Q: The target is an Xcc1710-like domain-containing protein from Coxiellaceae: MLLTENIGVGNYRIQSYDSKSVLINETLYTSSVVVFPSVLIENWGPKSLEDIKIRHFRSIFSLNPETIILGTGRKFSFLDPEKLELLLQQKIGIECMDTGAACRTYSALNSQGRRVAAALII

The starting minibinder is: QLSPEDRATIRAVAQTIAFQIRRSGESPEELQAKFDKVAKKLEKNGRLAEVMRALRQAFGEIVKASPGSPEEFVRRLREYMRDRFGIELPDQ

Here is the predicted structure of the unmutated complex.
Amino acid sequence: MLLTENIGVGNYRIQSYDSKSVLINETLYTSSVVVFPSVLIENWGPKSLEDIKIRHFRSIFSLNPETIILGTGRKFSFLDPEKLELLLQQKIGIECMDTGAACRTYSALNSQGRRVAAALII
Amino acid sequence: QLSPEDRATIRAVAQTIAFQIRRSGESPEELQAKFDKVAKKLEKNGRLAEVMRALRQAFGEIVKASPGSPEEFVRRLREYMRDRFGIELPDQ
Repeated sequence: MLLTENIGVGNYRIQSYDSKSVLINETLYTSSVVVFPSVLIENWGPKSLEDIKIRHFRSIFSLNPETIILGTGRKFSFLDPEKLELLLQQKIGIECMDTGAACRTYSALNSQGRRVAAALII
Repeated sequence: QLSPEDRATIRAVAQTIAFQIRRSGESPEELQAKFDKVAKKLEKNGRLAEVMRALRQAFGEIVKASPGSPEEFVRRLREYMRDRFGIELPDQ
């Protein structure tokens, strides 16, 4: 099955989210993480959207994702537009949504073979 | 008068607003309050201060003009962005 050829090998999948934890490949994570098909960054660092600085995205930039899906926590919050501008200068798309929505979006795009990174504040 | 970088940022902000209005488990007023907090931070010393002030004012006016209609809100926001900034928001 061509659809699953690249998805099934070394692929991190988000299985569930409950605002306090995210289940990824049968392991629970209770702190902020970055999920990419081939890479999982545990202990990403930011505990809230206000903690995010451009340096937190450097390891994500090196993955060269099509888009960064930023999960802003239990509820949606706007990223500071000046920080958003700096991220957009990297020529990598960024979409902000609550973390639950981010998990669902990653799962849908990941199942399609898309190279997206979910940066999840938990 | 906006730089290409500023136009990209304002477009991304407006697209986020449109997306959240359509998906909403939050009221437009609730989303407006969240946007006001972020926009006010920039209005002090930010390069985008004048634009964010204008967008904040427009957000409030559109909320009042579009009660209970996410589709009407998004339509008005799209028109505002085109008319005020020359920025075309995607239909999707």

A: All structures and binding outcomes here are computed predictions, not measurements.

Q: In V38P+L48F, binder V38 on helix 2 touches target F78 and P81, while L48 on helix 3 grazes P81. Which is predicted to bind more tightly, this candidate or the reference, meaning the best design so far?

A: The reference, by far. The candidate has no reliable pose. Proline may disrupt helix 2, though its effect cannot be separated from that of L48F.

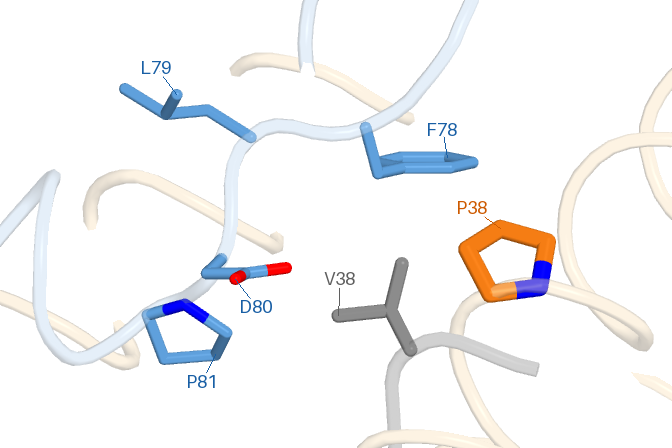
V38P near target F78 and P81, with the old side chain gray, the new one orange and target residues blue. The close-ups each come from a single predicted structure, whose polar contacts are dashed; the description keeps to bonds found in a majority of the models.

Q: On helix 1, A8 brushes target L88, and T9 meets P81 and E85. What happens to predicted binding with A8M+T9Y?

A: It falls sharply, and no convincing complex forms. Two larger side chains may crowd the target's helix.

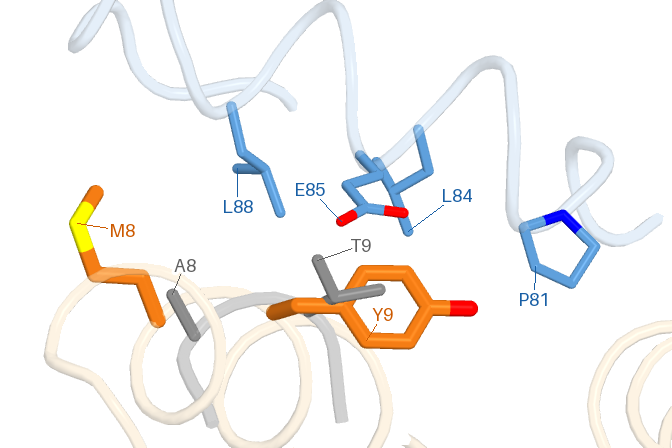
A8M+T9Y near target P81, L84, E85 and L88.

Q: Binder T16 and L31 both contact target F76 and F78. How does T16Y+L31I rank against the reference?

A: Its predicted binding is much weaker, with no dependable pose. Tyrosine may not fit beside those rings, and isoleucine's branching could disturb the packing.

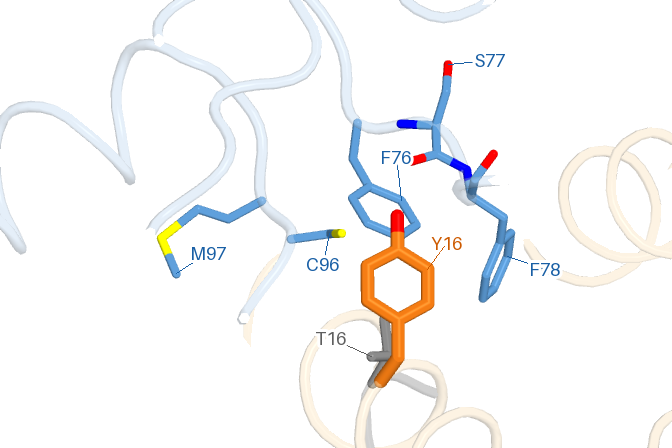
T16Y overlaid on the reference pose, near target F76 and F78.

Q: Does T16I+R47F hurt binding? T16 rests against target F76 and F78, and the binder's loop residue R47 forms a salt bridge with E85.

A: Yes, badly in the prediction, leaving the pose uncertain. Phenylalanine cannot keep the salt bridge, and position 16 again grows; either could be responsible.

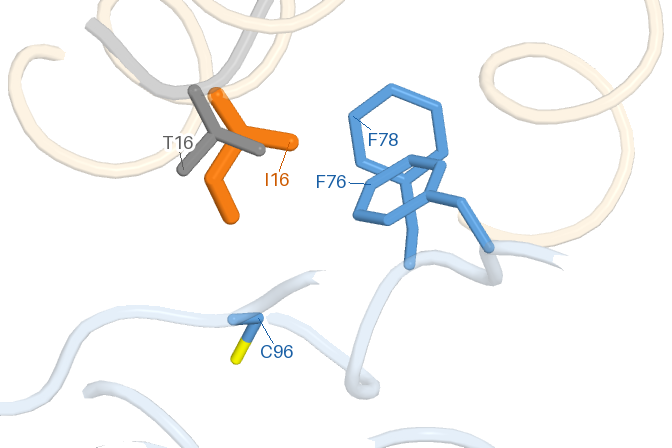
T16I overlaid on the reference pose, near target F76 and F78.

Q: Binder Q20 touches target F76, while R23 pairs with D98 but lies near the similarly charged R104. Which binds more tightly, Q20K+R23I or the reference?

A: The prediction strongly favors the reference and cannot place the candidate reliably. Isoleucine gives up the salt bridge, and lysine may replace glutamine poorly.

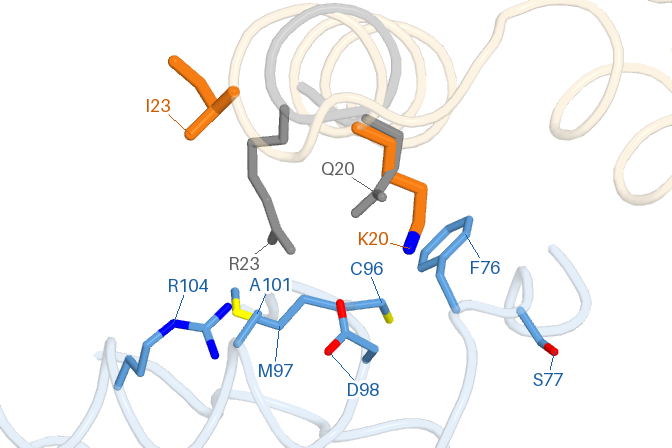
Q20K+R23I overlaid on the reference pose, near target F76, D98 and R104.

Q: What happens with E5W+E26Q? Binder E5 lies against target E85, and E26, in a loop, skims F76.

A: Predicted binding goes down. W5 touches target E85 and Q89, Q26 still skims F76, and binder A12 gains contact with L84. These contacts do not explain the loss.

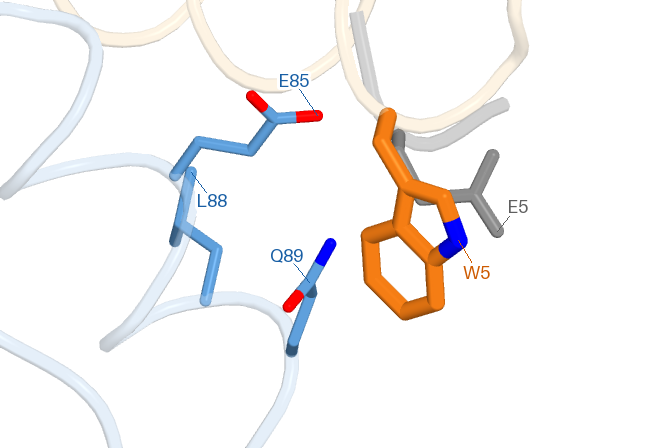
E5W near target E85, L88 and Q89.

Q: How does E5V+F35Y rank? Binder E5 contacts target E85, and F35 sits against F78.

A: The reference is predicted to bind more strongly. V5 reaches target E85 and Q89, Y35 stays on F78, and binder K41 gains a salt bridge with D80. Perhaps burying a hydroxyl is costly, or position 5 prefers a polar residue.

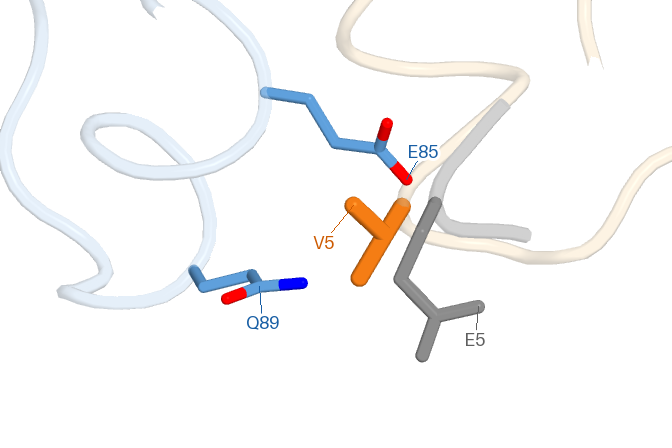
E5V near target E85 and Q89.

Q: Does T9I+I17A hurt binding? Binder T9 touches target P81 and E85, and I17 leans on F78.

A: No, predicted binding improves greatly, and this becomes the reference. I9 keeps the E85 contact, while A17 only grazes F78. Binder A12 now meets target L84, L48 settles against P81 and E82, and D6 no longer sits near the like charge of E85. Trimming position 17 may let the helices reseat, and isoleucine suits a helix better than threonine, but neither mutation is isolated.

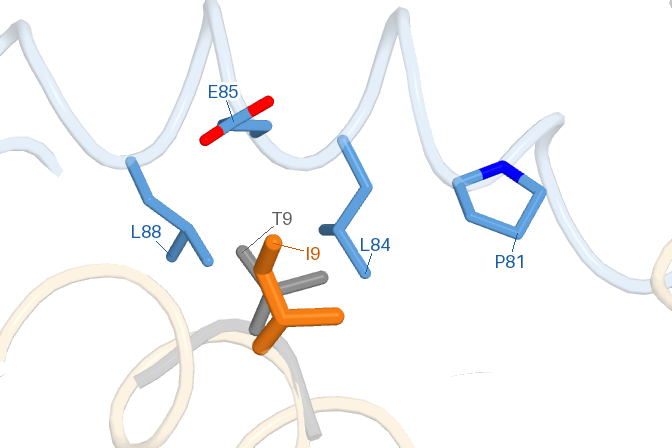
T9I near target P81, L84, E85 and L88.

Q: Binder L31 now contacts target F78, and L48 covers P81 and E82. Which binds more tightly, L31F+L48V or the reference?

A: The reference, by a wide predicted margin; the candidate finds no reliable pose. Phenylalanine may crowd F78, while valine may be too short to cover P81.

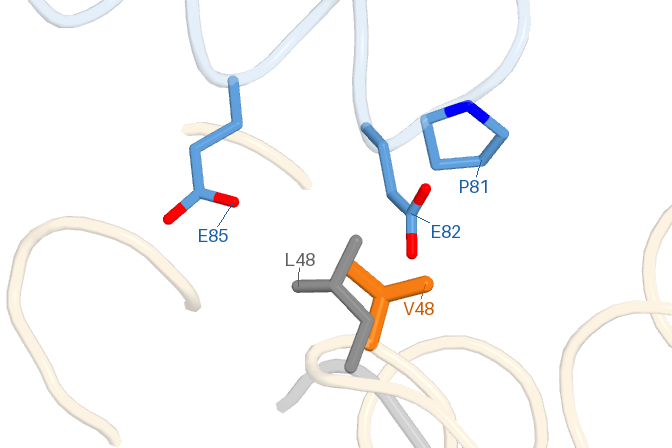
L48V near target P81, E82 and E85.

Q: What happens with R23Y+M52L? Binder R23 now only brushes target M97, A101 and T105, and M52 touches P81.

A: Binding likely goes down. Y23 makes no lasting target contact, while L52 still meets P81. The rigid ring may suit its site poorly, or leucine may fit less well than flexible methionine.

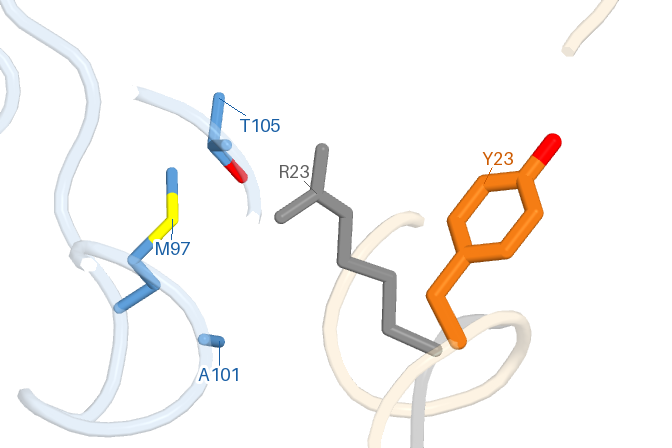
R23Y near target M97, A101 and T105.

Q: Binder A17 grazes target F78, and F35 rests on it. How does A17K+F35L rank?

A: Far below the reference in predicted binding, with no credible pose. Lysine probably pushes bulk and charge into a hydrophobic cluster, while leucine removes an aromatic partner for F78.

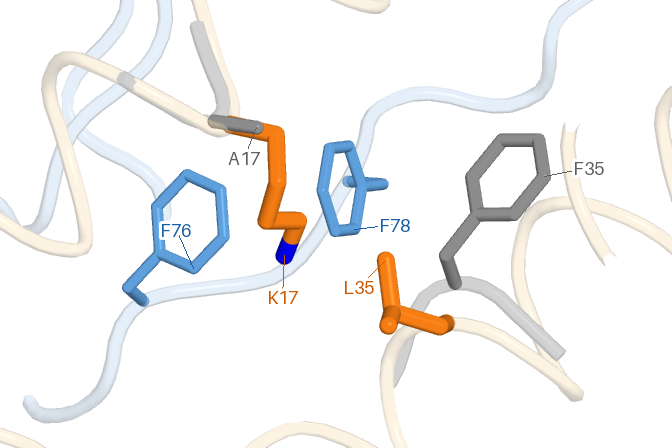
A17K+F35L overlaid on the reference pose, near target F76 and F78.

Q: Does T16A+L48Y hurt binding? Binder T16 touches target F76 and F78, and L48 touches P81 and E82.

A: No, it is predicted to help, and both mutations join the reference. A16 keeps the F76 contact. Y48 retains P81 and E82 and adds a hydrogen bond to E85. Binder V13 gains target F78, F19 gains A101, and Q20 hydrogen-bonds to D98, while V38 leaves F78 and P81, and L42 leaves E82. Alanine may let helix 1 sit closer while tyrosine adds a polar anchor, though their shares are unknown.

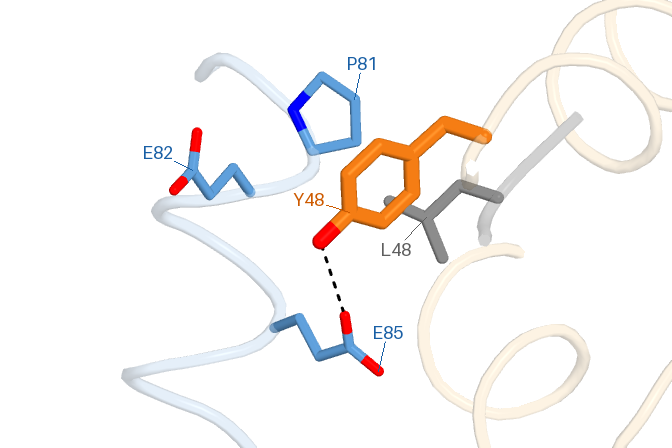
L48Y near target P81, E82 and E85.

Q: Binder L31 touches target F76 and F78, and Y48 covers P81 and E82 while bonding to E85. Which binds more tightly, L31M+Y48E or the reference?

A: The reference is predicted to be far tighter. M31 keeps both rings, but E48 has no stable target contact. Binder M52 loses P81, although V38 regains F78 and P81. Glutamate is probably repelled by target E82 and E85.

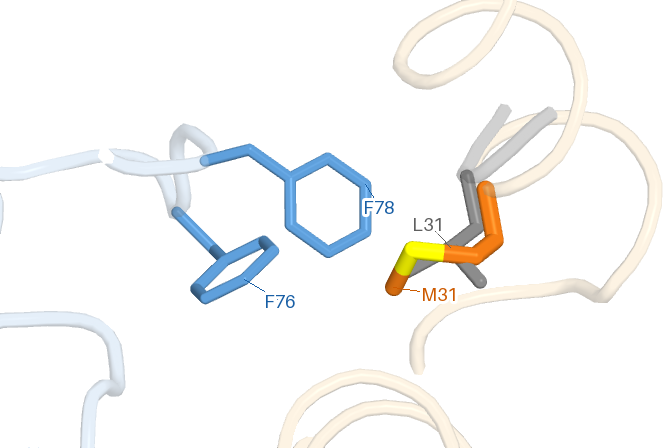
L31M near target F76 and F78.

Q: What happens with F19S+Y48H? Binder F19 lies on target M97 and A101, and Y48 engages P81, E82 and E85.

A: Predicted binding drops. H48 keeps tyrosine's contacts, including the hydrogen bond, while S19 bonds to target E95 instead of covering M97 and A101. Binder R23 gains M97 and a backbone hydrogen bond with R104, but A16 loses F76 and S24 loses its bond to D98. Losing F19's hydrophobic cover is a plausible cause, though histidine may contribute.

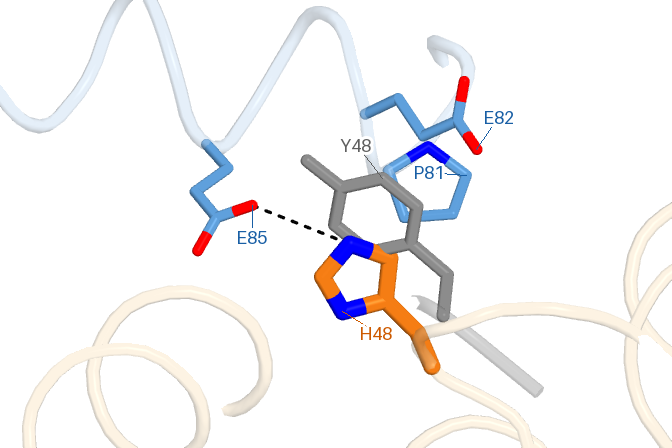
Y48H near target P81, E82 and E85.

Q: How does K34Y+F35W rank? Binder K34 lies along target F76 and F78 and hydrogen-bonds to the F76 backbone, while F35 contacts F78.

A: The reference is predicted to be much stronger, and the candidate's pose is unresolved. Two bulky rings may overfill the site and sacrifice lysine's hydrogen bond.

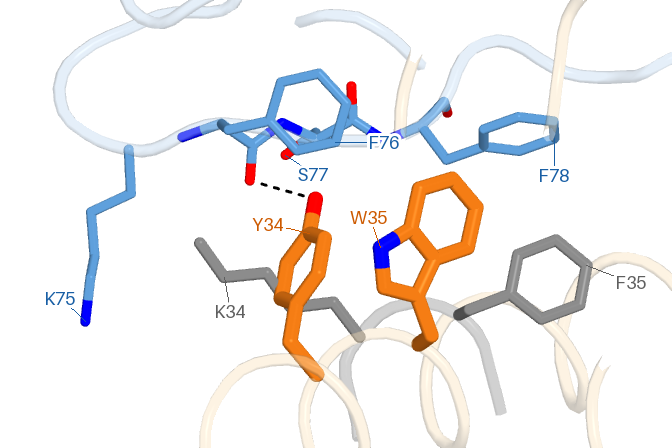
K34Y+F35W near target F76 and F78.

Q: Does I9K+M52W hurt binding? Binder I9 touches target E85, and M52 touches P81.

A: Yes, severely in the prediction. K9 forms salt bridges with target E82 and E85, both new residues touch P81, and binder A17 gains F78. However, A12 loses L88, and Q20 and S24 lose their hydrogen bonds to D98. The added bulk may shift helix 1, costing more than the salt bridges return.

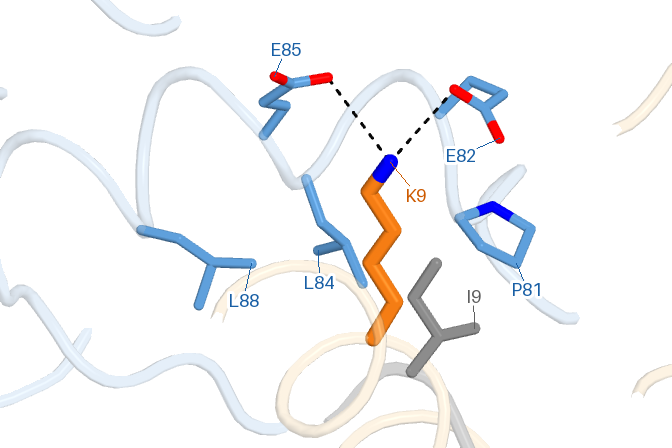
I9K near target P81, E82 and E85.

Q: Binder R23 now skims target R104, and F35 rests against F78. Which binds more tightly, R23L+F35M or the reference?

A: Neither; their predicted binding is about equal, so the reference stays. L23 contacts target M97 and A101 and makes a backbone hydrogen bond with R104. M35 keeps F78, which binder A17 and F59 also reach, while F19 trades A101 for E95. Both mutations may be tolerated, or their effects may cancel.

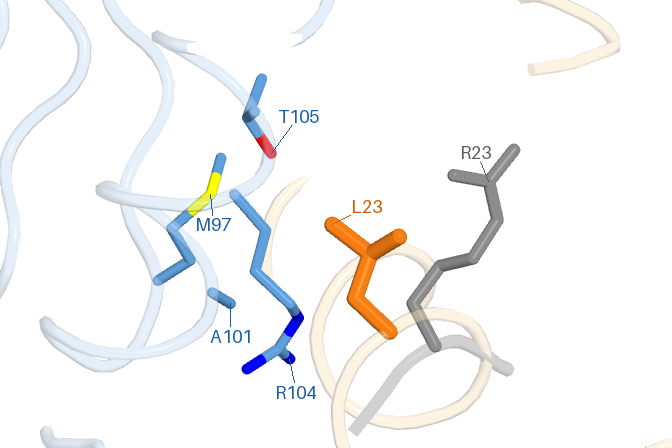
R23L near target M97, A101 and R104.

Q: Which design is best overall?

A: The one carrying T9I+T16A+I17A+L48Y, which has a confidently modelled interface and far stronger predicted binding than the start: QLSPEDRAIIRAVAQAAAFQIRRSGESPEELQAKFDKVAKKLEKNGRYAEVMRALRQAFGEIVKASPGSPEEFVRRLREYMRDRFGIELPDQ

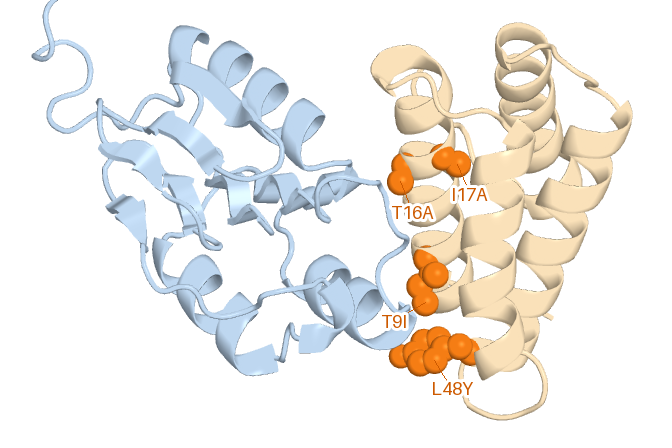
The whole final complex, with the target pale blue, the binder pale orange and the side chains that differ from the start as orange spheres.

Q: What does this target want from a binder?

A: The predictions favor a close hydrophobic fit around target F76 and F78, supplied by binder V13, A16, L31, F35 and K34, which also hydrogen-bonds to the F76 backbone. Small residues are favored at 16 and 17. Every candidate replacing L31 fares much worse, and at 35 only the one with methionine holds level.

Along the target's P81 to L88 stretch, they favor nonpolar binder residues I9, A12, L42 and M52, with R47 pairing with E85. Tyrosine at 48 both covers P81 and hydrogen-bonds to E85. Elsewhere, binder F19 covers target M97 and A101, while polar Q20 and S24 bond to D98.

They argue against proline in helix 2, extra bulk around the target's two phenylalanines, lysine at 9 or 17, and an acid at 48. Since the mutations come in pairs, these single-position preferences remain inferences.